Researcher: The target is the arsenical resistance operon repressor: MADQLTPTTVFKCLADDNRVRMMLLIAREGELCVCELTCALNESQPKVSRHLAQLRTCGLLSDRRQGQWVYYRLHPDLPGWVHQVLTVVLESNGHWLSPDAKRLEEMGDRPERAAACCPVR

The starting design is an antibody Fv: VH: EVQLVESGGGLVQPGGSLRLSCAASGFSISLGPMNWVRQAPGKGLEWVSWISATSRKIYYADSVKGRFTISRDNAKNSLSLQMNSLRDEDTAVYYCARNSFVLSGQLLDVWGQGTTVTVSS VL: DIQMTQSPSSVSASVGDRVTITCRASQGISSYLAWYQQKPGKAPKFLIYAASRLASGVPSRFSGSGSGTDFTLTISSLQPEDFATYYCLQGYDFRYTFGGGTKVEIK

Predicted complex (target, then binder):
Amino acid sequence: MADQLTPTTVFKCLADDNRVRMMLLIAREGELCVCELTCALNESQPKVSRHLAQLRTCGLLSDRRQGQWVYYRLHPDLPGWVHQVLTVVLESNGHWLSPDAKRLEEMGDRPERAAACCPVR
Amino acid sequence: EVQLVESGGGLVQPGGSLRLSCAASGFSISLGPMNWVRQAPGKGLEWVSWISATSRKIYYADSVKGRFTISRDNAKNSLSLQMNSLRDEDTAVYYCARNSFVLSGQLLDVWGQGTTVTVSS
Amino acid sequence: DIQMTQSPSSVSASVGDRVTITCRASQGISSYLAWYQQKPGKAPKFLIYAASRLASGVPSRFSGSGSGTDFTLTISSLQPEDFATYYCLQGYDFRYTFGGGTKVEIK
């Protein structure tokens, strides 16, 4: 699947501010759940969930389930050129991602982050 | 050009402590997770610990949990492992290793040369 | 934790032989499997990621296959420099586990 990704498909799927931020945060952290991403991006859960579905549909993300938690991660079959693109973007745009990364850092660990985030106040 | 160099190994008595360091060059460790892996003489590879890019998420192998503390200083581009309450079975070569950015959580693509820890009376 | 059962523990083979090494995971790990080569006194060298993809610079005589729980590393025509110990690694849950290793000896 991922070996058959065309550049047009990849860049079209990444042509959104939130989807790029989500891809970079997930890559940097390894995996993240919906609650972590809503807090990091300071966005609503329905909006984050729609973006996750789009990223999964275009073949950039996969998920795994453990108990009640769904964790999103980079698709294991991503072609090497895609990971090089993400690497260059992250290396060159760290300041752009810094507010999102800081909000995530301040949440603490899962599940403590989930409890803090999910009460949403 | 991408390189990891471990230091701090040596001979220590049971119950003692050592602090290992890993210096990275040619890339920024702030881009992703970092690991320690060890190999006892004549034995296979054993993962020891994983730390996320921002240090907010840390995992340990059960065999070292409570005794070892992984940490990172992204500004100095360095990784550390504080090892306390050392036991004979902790004798090993200790490697630091980088997660591949795109394959975060899947692959340790860059390894250091290792530093030897010997726990002996 | 996910257990990785690697077999055989060792194999003796001649130059030109086909060598097959297997790893079995205690639960499904999709394609989150890597293979490493380690020569005595050296750090492990990354060979294969995502179960089947060759790392940069790895000779095409190496190949990987499998998904889910059963994985295979194949060396299609063994060369003298392939004398080493090979390890699989699962990366599914970030509490990594290695297989026990397979020592390949050249006759």

How does it sit?

Modeller: All structures and effects on binding here are predicted, not measured. Numbering is sequential along each chain; HC and LC mark the binder's heavy and light chains, and unprefixed residues are the target's. HC CDR2 lies against R28, E29 and E36, while HC L31, HC F101 and HC V102 meet the helix spanning H83 to E91. The LC covers R73, P76 and D77.

Researcher: What does HC S104→P do?

Modeller: This CDR3 serine has no stable target contact. With proline the modelled interface improves greatly, and the mutant becomes the reference, the design that further substitutions build on. Proline nestles against P76, L78 and H83, and the HC F101 backbone gains a hydrogen bond to T87. The ring probably supplies nonpolar surface while stiffening the loop.

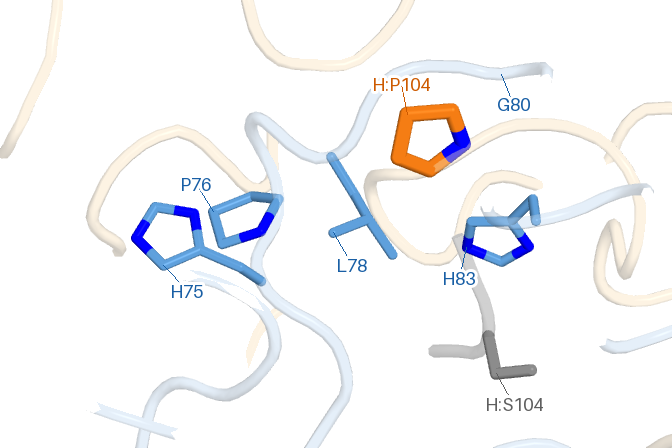
HC S104→P, with the old side chain gray, the new one orange, and target residues including P76, L78 and H83 blue. Dashes in these pictures mark polar contacts in a single prediction; the description keeps to bonds found in a majority of the models.

Researcher: And HC P104→L?

Modeller: Leucine replaces the ring touching P76, L78 and H83. The modelled interface deteriorates sharply, so proline stays. The binder shifts, leucine meets A27 instead, and the bond to T87 disappears. Proline's shape seems to matter more than hydrophobicity alone.

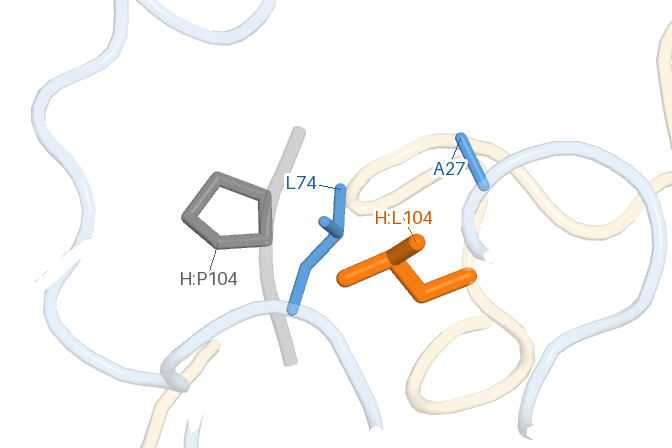
HC P104→L, with target A27 and L74.

Researcher: What about HC L31→D, in CDR1?

Modeller: Leucine rests against L90 and E91. This mutant's modelled interface deteriorates badly, and leucine is kept. Aspartate loses that packing and puts a negative charge beside E91, likely adding repulsion. Hydrogen bonds to T87 and R73 are lost elsewhere.

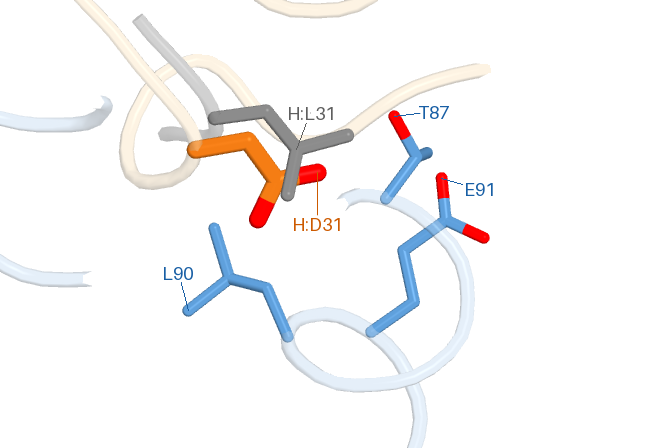
HC L31→D, with target T87, L90 and E91.

Researcher: How does HC S52→N fare?

Modeller: This CDR2 serine hydrogen-bonds to E29. The modelled interface deteriorates, leaving the reference unchanged. Asparagine keeps the bond and even adds packing against E29, so the contacts don't explain the result.

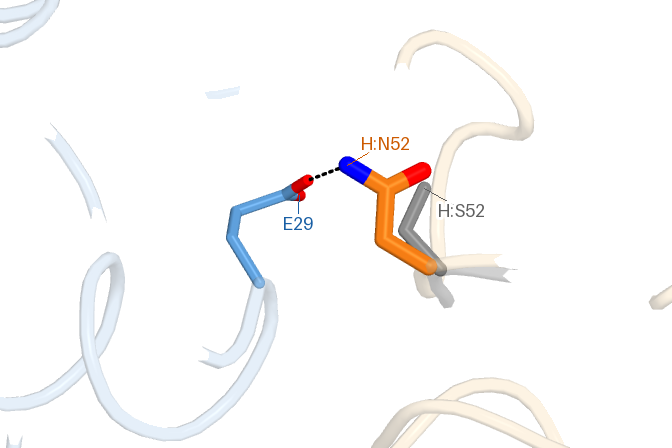
HC S52→N, with target E29.

Researcher: What happens with LC Y32→W?

Modeller: This CDR1 tyrosine lies against R73 and P76 and hydrogen-bonds to S62, R73 and the L74 backbone. The modelled interface deteriorates markedly, so tyrosine remains. Tryptophan preserves the packing but none of those bonds, suggesting that a larger ring cannot replace the hydroxyl.

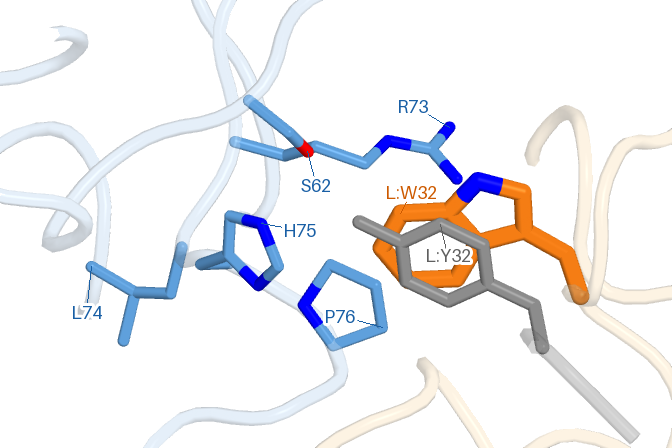
LC Y32→W, with target S62, R73, L74 and P76.

Researcher: And LC Y32→Q together with LC R53→K?

Modeller: Tyrosine makes the contacts just described, while the CDR2 arginine touches D77 and bonds to the D77 and L78 backbones. Under this pair the modelled interface deteriorates steeply, and neither is adopted. Glutamine retains only P76, and lysine finds no lasting partner. Polarity and charge alone apparently cannot reproduce the original geometry, though the two effects cannot be separated.

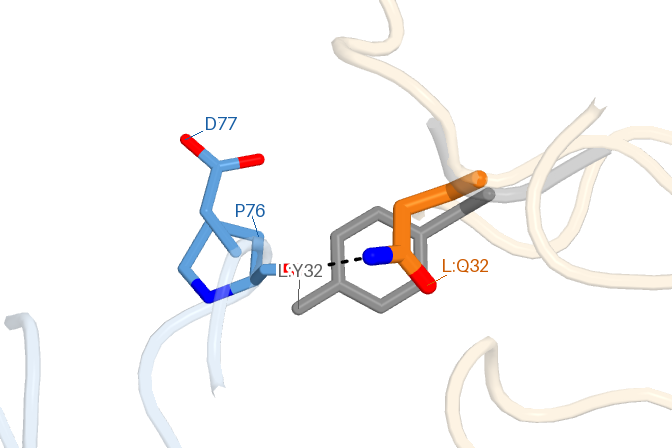
LC Y32→Q, with target P76 and D77.

Researcher: What about HC T54→S with HC K57→R, both in CDR2?

Modeller: Threonine hydrogen-bonds to E29 and touches E105; lysine forms a salt bridge with E36. The modelled interface improves, making this mutant the reference. Serine bonds to E29 through both side chain and backbone. Arginine keeps the salt bridge and reaches the E31 backbone, while HC Y59 gains a bond to E31. A richer network across this acidic patch probably helps, but neither substitution can take sole credit.

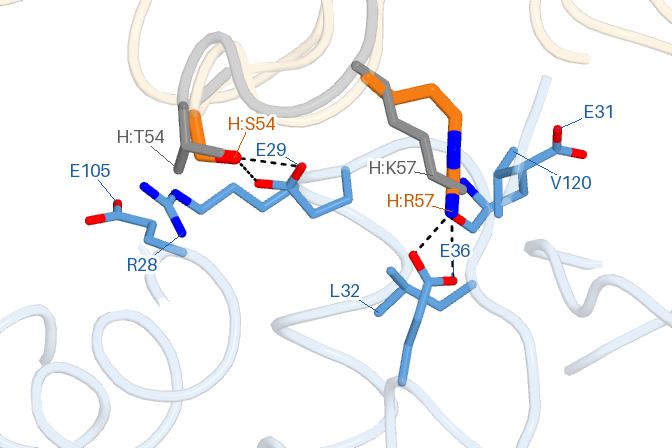
HC T54→S and HC K57→R, with target E29, E31, E36 and E105.

Researcher: What comes of HC S100→D?

Modeller: This CDR3 serine only grazes H83. With aspartate the modelled interface deteriorates, so serine is retained. Aspartate has no consistent target contact, and the bonds from HC F101 to T87 and HC Y59 to E31 vanish. The cost may be indirect, through an unsettled loop.

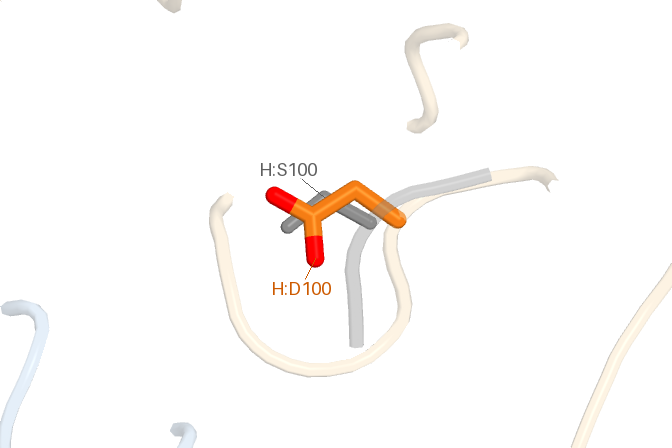
HC S100→D, with no target residue near enough to draw.

Researcher: And HC A53→P?

Modeller: Alanine sits against R28. The modelled interface deteriorates severely, and the reference stands. Proline touches both R28 and E29, but HC S54 loses its backbone bond to E29, HC S52 its packing there, and HC R56 its contact with M107. Proline's constrained backbone plausibly distorts this part of CDR2.

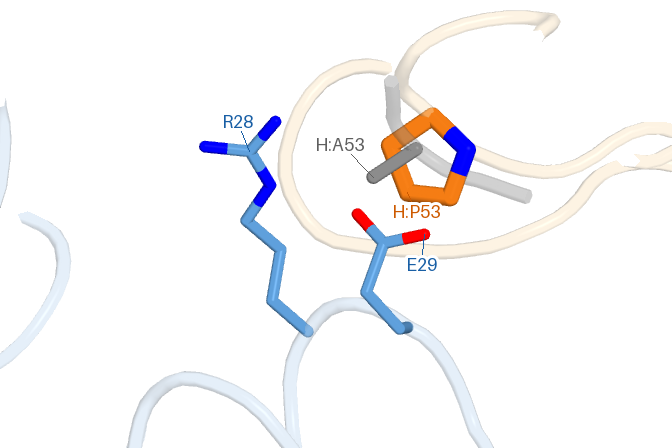
HC A53→P, with target R28 and E29.

Researcher: How about HC S52→H with LC S30→V?

Modeller: HC S52 bonds to and presses against E29, whereas LC S30 merely brushes P76. Here the modelled interface deteriorates greatly, so both serines stay. The binder cannot be placed reliably, leaving its contacts uncertain. Crowding near E29 would fit the asparagine result too, but valine may contribute.

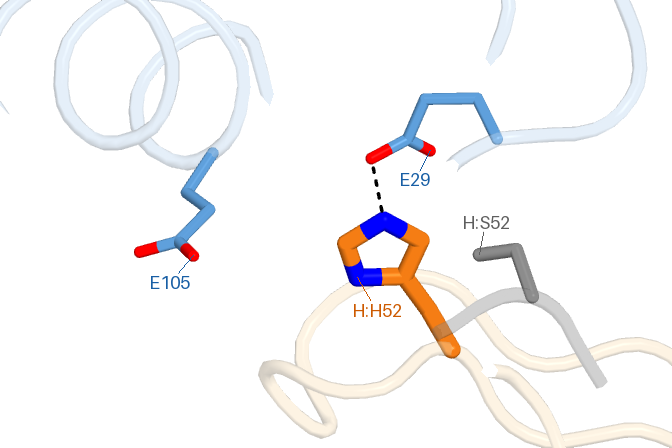
HC S52→H, with target E29 and E105.

Researcher: What does HC F101→I do?

Modeller: In the reference, phenylalanine leans on T87, and its backbone bonds to H83 and T87. The modelled interface improves, and isoleucine joins the reference. It keeps both T87 interactions but loses the H83 bond, while HC V102 gains contact with Q84. The smaller, branched side chain may let CDR3 settle better against the helix.

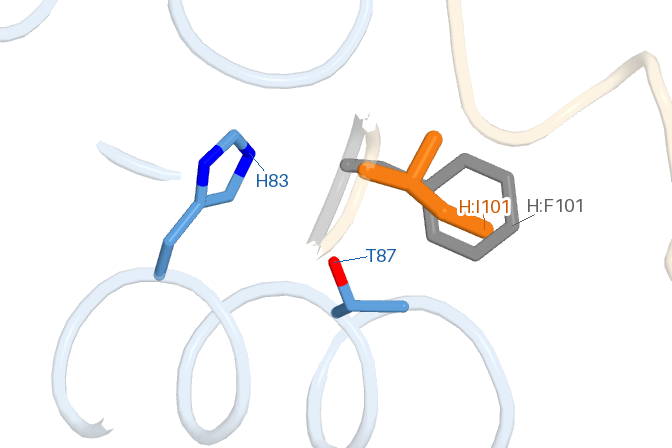
HC F101→I, with target H83 and T87.

Researcher: And HC P33→D combined with LC Y32→H?

Modeller: Proline lightly skims R28, E29 and G30. Tyrosine lies against R73 and P76, bonding to R73 and the L74 backbone. The modelled interface deteriorates heavily, and both substitutions are dropped. Histidine keeps those contacts except the L74 bond, which tryptophan and glutamine also lack. Aspartate still only skims the target but brings negative charge near E29. Either change could be responsible.

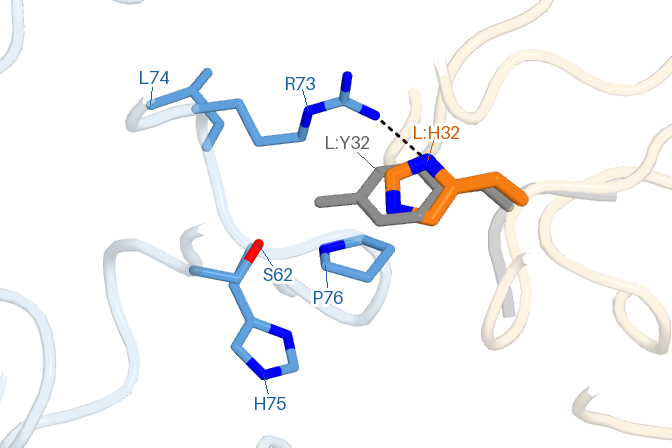
LC Y32→H, with target R73, L74 and P76.

Researcher: What about HC S28→N with HC S30→G?

Modeller: HC S28 has no regular partner, and HC S30 hardly reaches R28. The modelled interface is essentially unchanged, so the reference keeps its serines. Asparagine just grazes E91, as glycine does R28. Both CDR1 positions appear peripheral.

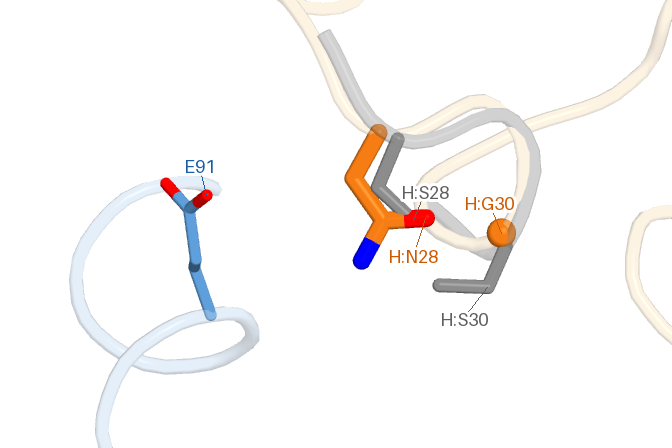
HC S28→N and HC S30→G, with target E91.

Researcher: And HC Y59→K?

Modeller: Tyrosine hydrogen-bonds to E31. With lysine the modelled interface holds about level, and tyrosine stays. Lysine forms a salt bridge with E31 but also approaches the positive R64, so attraction and repulsion may cancel.

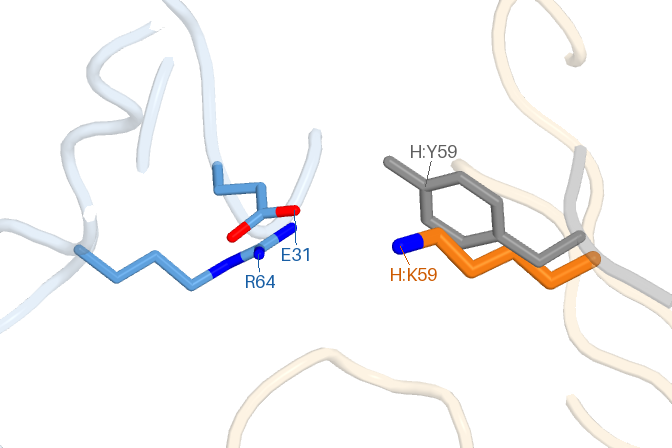
HC Y59→K, with target E31 and R64.

Researcher: Which design is best overall?

Modeller: The one carrying HC T54→S, HC K57→R, HC F101→I and HC S104→P. Its modelled interface improves greatly over the start and is predicted with confidence. Its sequence is: VH: EVQLVESGGGLVQPGGSLRLSCAASGFSISLGPMNWVRQAPGKGLEWVSWISASSRRIYYADSVKGRFTISRDNAKNSLSLQMNSLRDEDTAVYYCARNSIVLPGQLLDVWGQGTTVTVSS VL: DIQMTQSPSSVSASVGDRVTITCRASQGISSYLAWYQQKPGKAPKFLIYAASRLASGVPSRFSGSGSGTDFTLTISSLQPEDFATYYCLQGYDFRYTFGGGTKVEIK

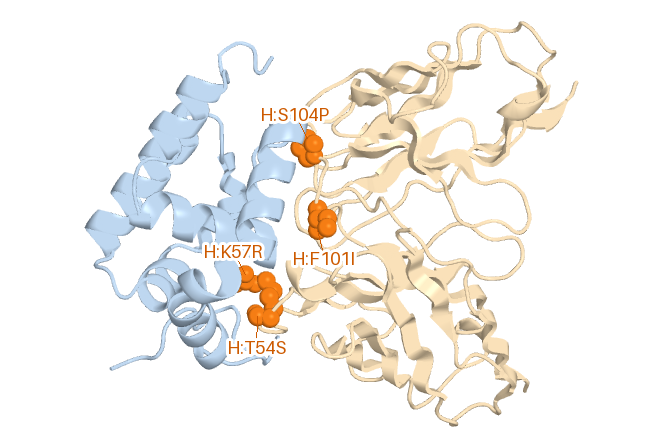
The whole final complex, with the target pale blue, the binder pale orange and the side chains that differ from the start as orange spheres.

Researcher: So what does this target want from a binder?

Modeller: Along L78 and the following helix, the predictions favor nonpolar side chains of particular shapes: HC P104 against L78, HC V102 against Q84, HC I101 against T87, and HC L31 against L90 and E91. At the acidic patch they favor small hydroxyl groups, HC S52 and HC S54, facing E29, with HC R57 reaching E36 and the E31 backbone. From R73 to L78 they favor LC Y32, which combines a ring with a hydroxyl, and probably LC R53, which bonds to the target's backbone.

They disfavor aspartate at HC 31 or HC 100, leucine at HC 104, proline at HC 53, larger residues at HC 52, and replacing LC Y32. Even a new salt bridge may bring no predicted gain when a like charge sits nearby.